# Edits to a minibinder against a Pseudoalteromonas HD domain-containing protein

Target sequence: MNAIAQIKQLFEQYGHATYDEACSQIYHAEQCATLAKENGYDQATQIAAFLHDIGHFVAQSQNNPDFTPQGYSNHGDLGADHLTQLGFDRAVTMLVRKHVDAKRYLVSIDEEYYQTLSPASQLTLTRQGGKMSSVELAAFSKLPELDAIIALRRFDDLGKDPSLAVLPSSYWFSQIEAYLAS

Starting binder sequence: GALVARIVARDEAELQRVLKSLGIIAWWASRKNIDAEIEVRRRLDDEGREPVFEVVIRLRARDAEGREVPMKDLVRKKLRQVIAMYPGAKISVE

Predicted structure:
Amino acid sequence: MNAIAQIKQLFEQYGHATYDEACSQIYHAEQCATLAKENGYDQATQIAAFLHDIGHFVAQSQNNPDFTPQGYSNHGDLGADHLTQLGFDRAVTMLVRKHVDAKRYLVSIDEEYYQTLSPASQLTLTRQGGKMSSVELAAFSKLPELDAIIALRRFDDLGKDPSLAVLPSSYWFSQIEAYLAS
Amino acid sequence: GALVARIVARDEAELQRVLKSLGIIAWWASRKNIDAEIEVRRRLDDEGREPVFEVVIRLRARDAEGREVPMKDLVRKKLRQVIAMYPGAKISVE
Repeated sequence: MNAIAQIKQLFEQYGHATYDEACSQIYHAEQCATLAKENGYDQATQIAAFLHDIGHFVAQSQNNPDFTPQGYSNHGDLGADHLTQLGFDRAVTMLVRKHVDAKRYLVSIDEEYYQTLSPASQLTLTRQGGKMSSVELAAFSKLPELDAIIALRRFDDLGKDPSLAVLPSSYWFSQIEAYLAS
Repeated sequence: GALVARIVARDEAELQRVLKSLGIIAWWASRKNIDAEIEVRRRLDDEGREPVFEVVIRLRARDAEGREVPMKDLVRKKLRQVIAMYPGAKISVE
């Protein structure tokens, strides 16, 4: 099965899940990608925004024992690895991989951001590794993709709207197919 | 009142990054009938030594007739969260 067919199948099988959030995963993906497009981000960033949570679907398709009703906590790495296997380049996979660690980065550089997190989100931050060490922070700060990773985190936070107008998944699948052919 | 954020950018490159990111917030807010006003001014930093840019975004919810109305709590919390991603952002209600 080629790359776009595998992606479509994952969204068809698992994209209706909400993970106890306000919207389905497919609508979340559509919102994040639409935010990236409408705000002038490049095609790789738009595609990364659409695909950023694909690791939840991959974990579920593999019967991962750590999968919960709230999804898979390490979906950034799993999603990025899967997309690498499908032939995506670093411009997409790095954003997907690092969007989970973006929370750790932001709390390490800004106490106000930490204060905005729910108590549950503060607890999961600890399970995700907590504040970054000085070595981790230095490495993350040097990523050429840093601005795009932080933008993706903003799309992720804003893209849980019950009624935001979006470009539909059929548009995004076409964009992904074109991206992989180029 | 308005939800207000004040963000300091230390040079032109940082200013452009701040403005681009506030553009995302303004676009999303407009879908919620929230007007965003963005002002940039030059000033000296808090020590009075180095010139910086102060970027101020003011977010006001409006009704169909353009009158200011209270912002829904969930929306205000979301805007506060995404603005807090800026290091050192000072957020208030005016």

The site on this HD domain-containing protein combines hydrophobic residues (Leu35, Leu158, Leu164) with charged ones (Asp147, Arg154, Asp157, Asp161). The 94-residue binder meets it with two helices and a loop. All structures and binding outcomes are computer predictions, not measurements. Edits always refer to the binder.

## I24N and Q81K

For the mutant with I24N and Q81K, predicted affinity declines sharply, and no reliable pose emerges. Binder Ile24 originally rests against target Asn39, Tyr41 and Phe155, and Gln81 against target Thr116. Polar asparagine may suit the aromatic patch poorly, but the edits' effects cannot be separated.

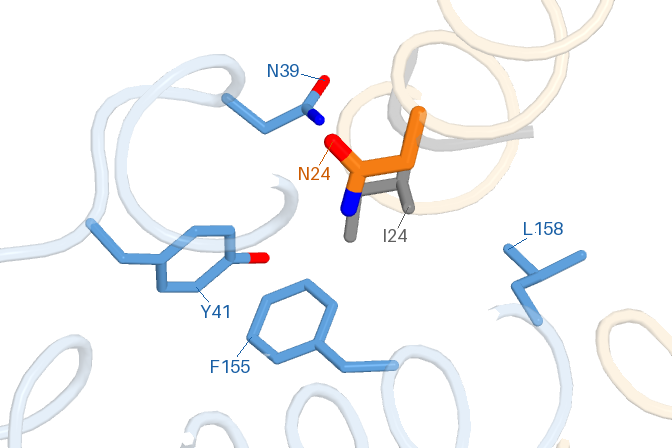
I24N overlaid on the earlier pose near Asn39, Tyr41 and Phe155, with the old side chain gray, the new one orange and target residues blue. In every panel, a dashed line is a polar contact in that particular model; only those that persist from model to model count as bonds in the text.

## Q81Y

With Q81Y, the modelled interaction is undermined. The side chain leaves target Thr116 for Leu117 and Asp157, while binder Lys78 stops packing against Asp157. The bulky ring may crowd its neighbor, and new hydrogen bonds elsewhere do not compensate.

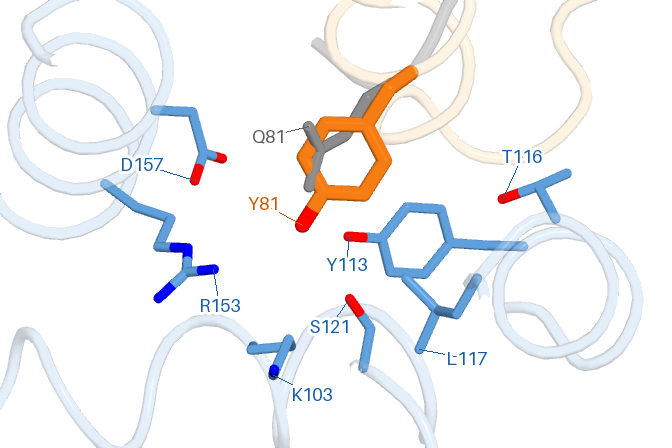
Q81Y with target Thr116, Leu117 and Asp157.

## K78Y

Against the best design so far, K78Y ranks far lower for predicted binding, with no dependable pose. Binder Lys78 lies along target Asp157 and Leu158 and hydrogen-bonds to the Asp157 backbone. A rigid ring probably cannot reproduce this flexible reach.

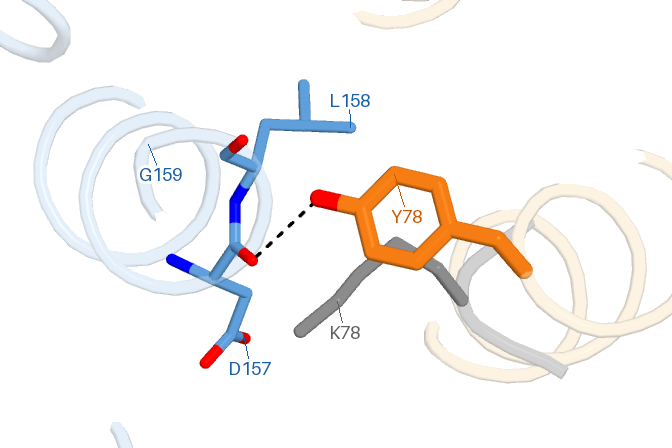
K78Y with target Asp157 and Leu158.

## R17M

R17M is predicted to be affinity-reducing. Methionine still touches target Asp147 but cannot form arginine's salt bridge, a plausible cause. Binder Trp28 also loses contact with target Leu35.

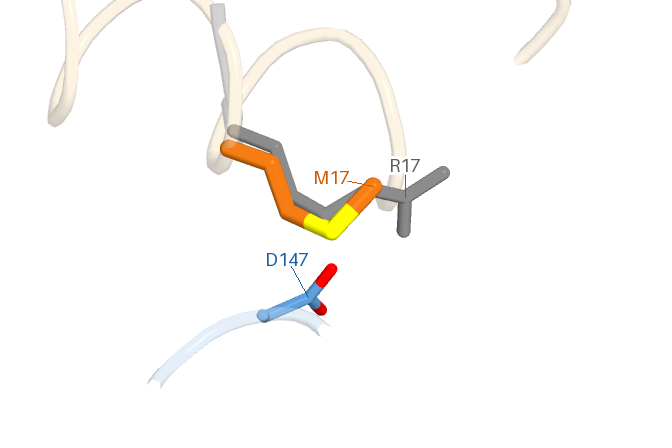
R17M with target Asp147.

## R31Y

The sequence containing R31Y is expected to bind more loosely. Tyrosine keeps arginine's contact with target Leu164 and adds Ala165, while binder Trp28 replaces Trp27 against Leu164. This rearranged packing may fit less well.

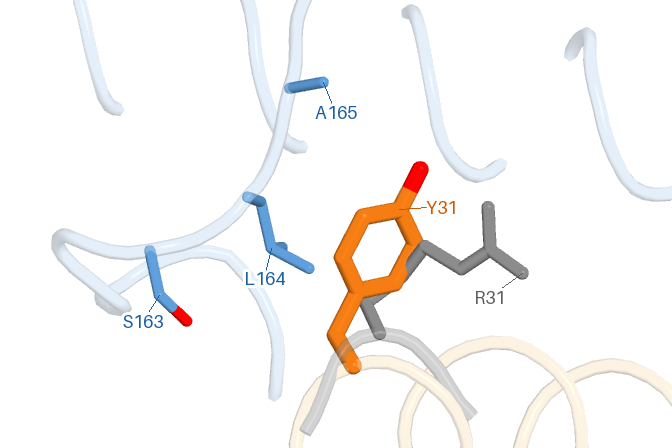
R31Y with target Leu164 and Ala165.

## K20M and K78S

Together, K20M and K78S strongly disfavor complex formation in the model. Methionine preserves the contact with target Tyr41, whereas serine keeps none of Lys78's hold on target Asp157 and Leu158. That loss is the likelier cause, given K78Y, although K20M may contribute.

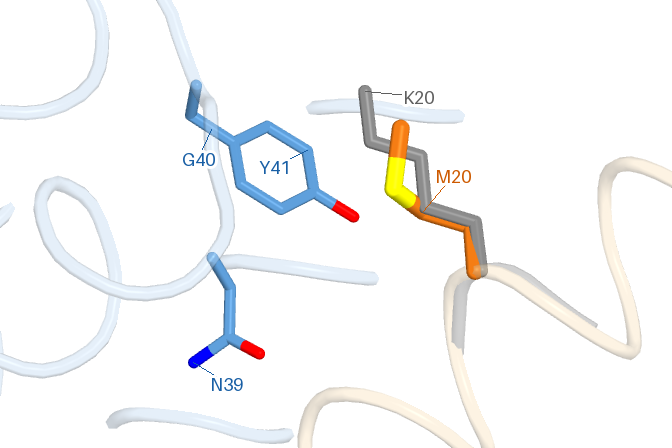
K20M with target Asn39, Gly40 and Tyr41.

## R17L

For the R17L mutant, computed affinity declines. Like methionine, leucine touches target Asp147 without pairing with its charge. Both results suggest that hydrophobic contact is a poor substitute for the salt bridge.

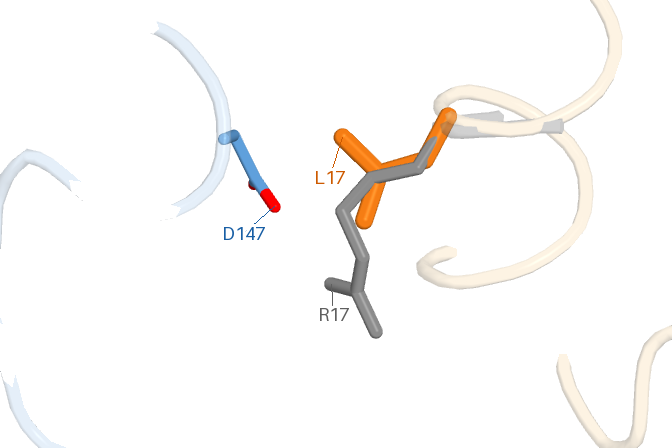
R17L with target Asp147.

## M85Q

Through M85Q, the predicted interaction is weakened. Binder Met85 nestles among target Leu106, Tyr113, Arg153 and Arg154. Glutamine loses Arg153 but adds hydrogen bonds to Arg154 and Asp157. These may not repay the cost of taking a polar amide out of water into a partly hydrophobic site.

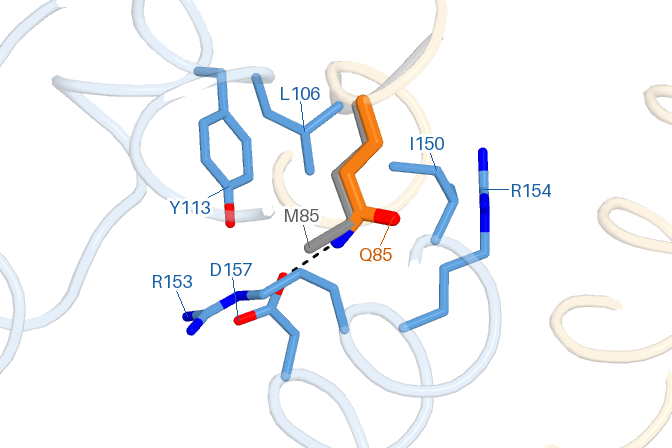
M85Q with target Leu106, Tyr113, Arg153, Arg154 and Asp157.

## K20R and R31V

The mutant combining K20R and R31V ranks far below the best design so far in predicted binding and has no trustworthy pose. The original side chains contact target Tyr41 and Leu164, respectively. Short, branched valine may fall short of Leu164 and is less suited to a helix, but this pairing isolates neither edit.

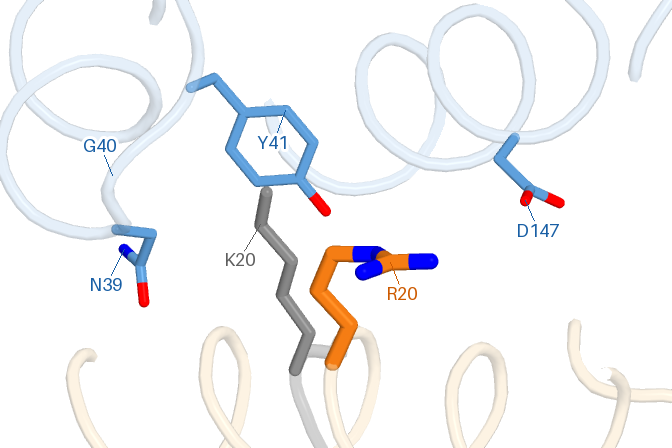
K20R, from the double mutant, with target Asn39, Tyr41 and Asp147.

## K20R

Alone, K20R is computed to be affinity-reducing. Arginine stays against target Tyr41 and adds a hydrogen bond to it, so the contacts do not explain the decline. The steeper fall in the preceding mutant implicates R31V, by itself or in combination.

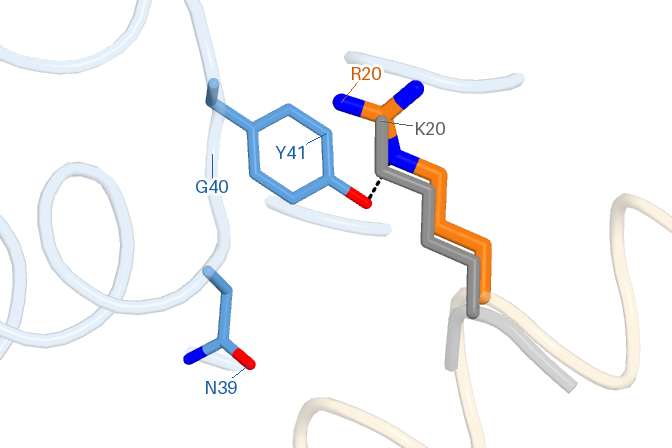
K20R with target Asn39, Gly40 and Tyr41.

## W28G

The W28G sequence is predicted to bind far more loosely, with no credible pose. Binder Trp28 covers target Leu35 and Leu158 and hydrogen-bonds to the Leu158 backbone. Glycine removes the entire side chain and may also destabilize the helix.

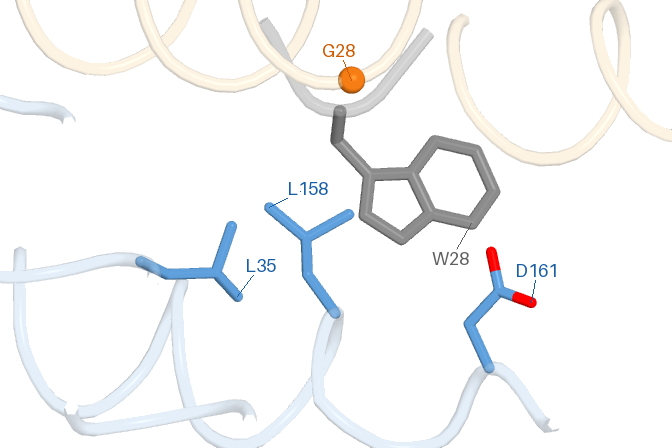
W28G with target Leu35, Leu158 and Asp161.

## A84S

A84S leaves modelled complex formation about unchanged and is not kept. Serine sits against target Glu112 and Tyr113 just as alanine does, and its hydroxyl finds no target partner.

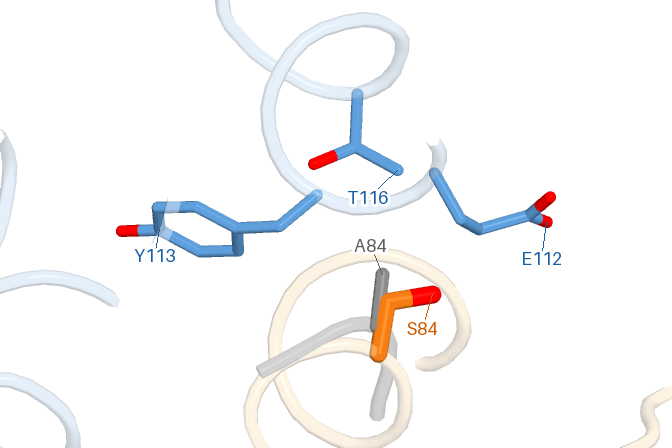
A84S with target Glu112, Tyr113 and Thr116.

## K32E and A84T

For the mutant with K32E and A84T, predicted affinity drops steeply, and the pose is uncertain. Binder Lys32 forms a salt bridge with target Asp161, which glutamate would be expected to repel. Branched threonine could also crowd target Glu112 and Tyr113, so the cause remains unresolved.

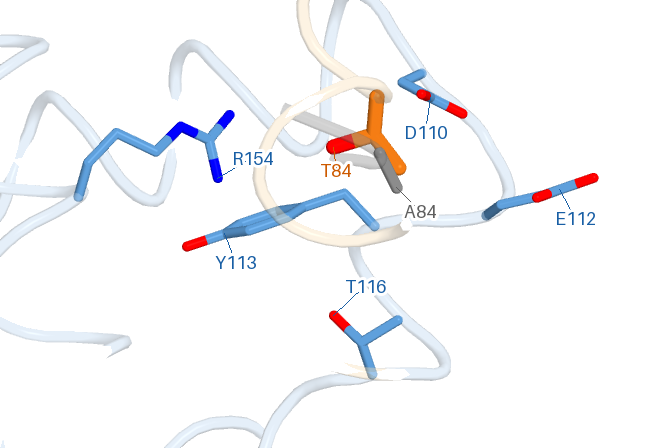
A84T with target Asp110, Glu112 and Tyr113.

## W27R and W28I

With W27R and W28I, the computed interaction is severely undermined, leaving no reliable pose. Between them, the binder's tryptophans cover target Leu35, Glu38, Leu158 and Leu164. A charged chain and a smaller aliphatic one probably cannot replace these broad rings, though their individual shares are unknown.

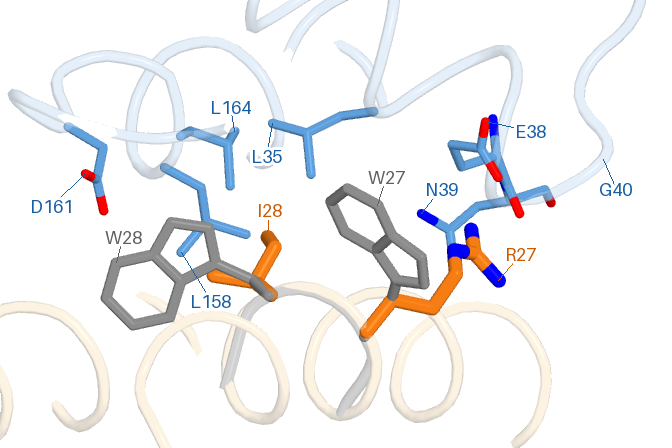
W27R and W28I overlaid on the earlier pose near target Leu35, Glu38, Leu158 and Leu164.

## S21D and I25Y

The mutant carrying S21D and I25Y ranks far higher for predicted binding and becomes the best design so far. Aspartate turns serine's hydrogen bond with target Arg154 into a salt bridge. Tyrosine only grazes target Leu158, where isoleucine has no lasting contact. Charge pairing is the likelier explanation, but neither edit is tested alone.

Elsewhere, binder Trp28 gives up target Leu35 and the Leu158 backbone and hydrogen-bonds to Asp161. Binder Lys32 and Gln81 gain hydrogen bonds to target Ser163 and Arg154, respectively, while Arg17 loses its salt bridge.

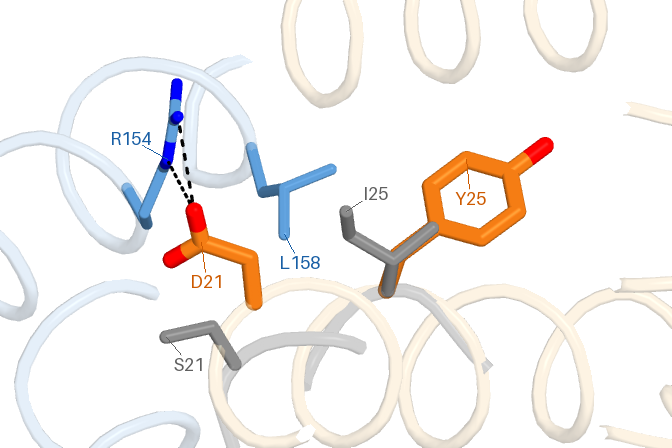
S21D and I25Y with target Arg154 and Leu158.

## A84S with Asp21 and Tyr25 present

In this background, A84S is predicted to be affinity-enhancing and is carried forward. Alanine here touches only target Tyr113, whereas serine also reaches Asp110 and hydrogen-bonds to Arg154. The salt bridge from binder Arg17 to target Asp147 returns. The contrast with the earlier A84S mutant suggests that the hydroxyl helps when the pose offers it a partner.

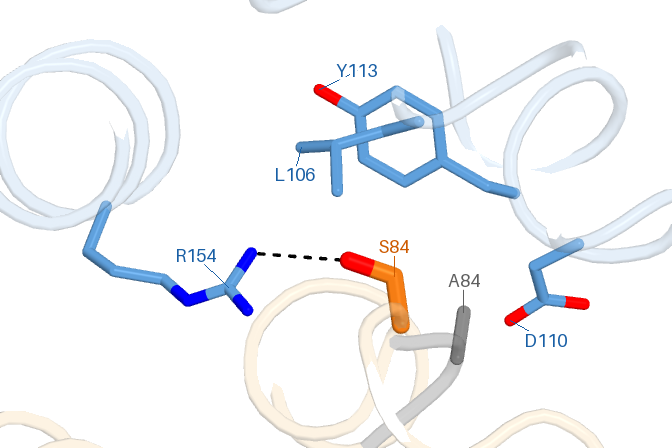
A84S with target Asp110, Tyr113 and Arg154, with the old binder overlaid on the new pose.

## R17K and R80K

The sequence containing R17K and R80K is expected to bind far more loosely than the best design so far. Binder Lys17 scarcely reaches target Asp147. Lys80 remains against target Glu112 and Thr116 but lacks arginine's salt bridges to Asp110 and Glu112. Binder Ser84 also loses its bond to target Arg154. Both edits conserve charge, so arginine's reach and forked tip probably matter at one or both positions.

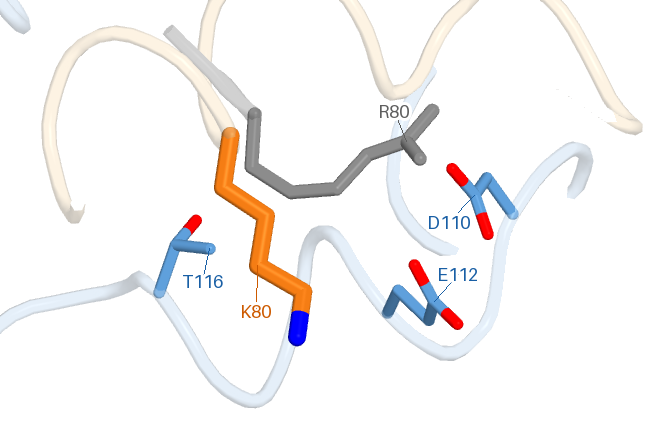
R80K with target Asp110, Glu112 and Thr116.

## The final design

The best design overall carries S21D, I25Y and A84S. Its predicted binding is far better than that of the start, and its interface is modelled with confidence.

Final sequence: GALVARIVARDEAELQRVLKDLGIYAWWASRKNIDAEIEVRRRLDDEGREPVFEVVIRLRARDAEGREVPMKDLVRKKLRQVISMYPGAKISVE

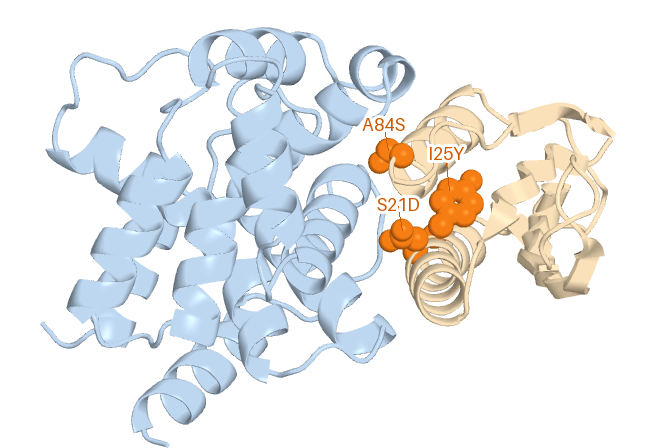
The final complex, with the target pale blue, the binder pale orange and side chains that differ from the start as orange spheres.

## What the target wants

The predictions favor a hydrophobic center bordered by matched charges. Binder Ile24, Trp27 and Trp28 supply large nonpolar surfaces against target Tyr41, Phe155, Leu35, Leu164 and Leu158, while Met85 meets Tyr105, Leu106 and Ile150. Around them, the binder's Arg17 pairs with target Asp147, Lys32 with Asp161, and Arg80 with Asp110 and Glu112. Binder Lys78 reaches the target's Asp157 backbone. Target Arg154 is best served by an acid at binder position 21, introduced alongside Tyr25, and then a small hydroxyl at 84.

The predictions argue against removing Trp28's ring, making position 17 hydrophobic or 85 polar, placing tyrosine at 31, 78 or 81, and replacing Lys20 with arginine. Evidence against a polar residue at 24, an acid at 32 and lysine at 17 or 80 comes only from paired edits. Added hydrogen bonds do not guarantee stronger predicted binding, and a neutral edit can be worth revisiting once the interface changes.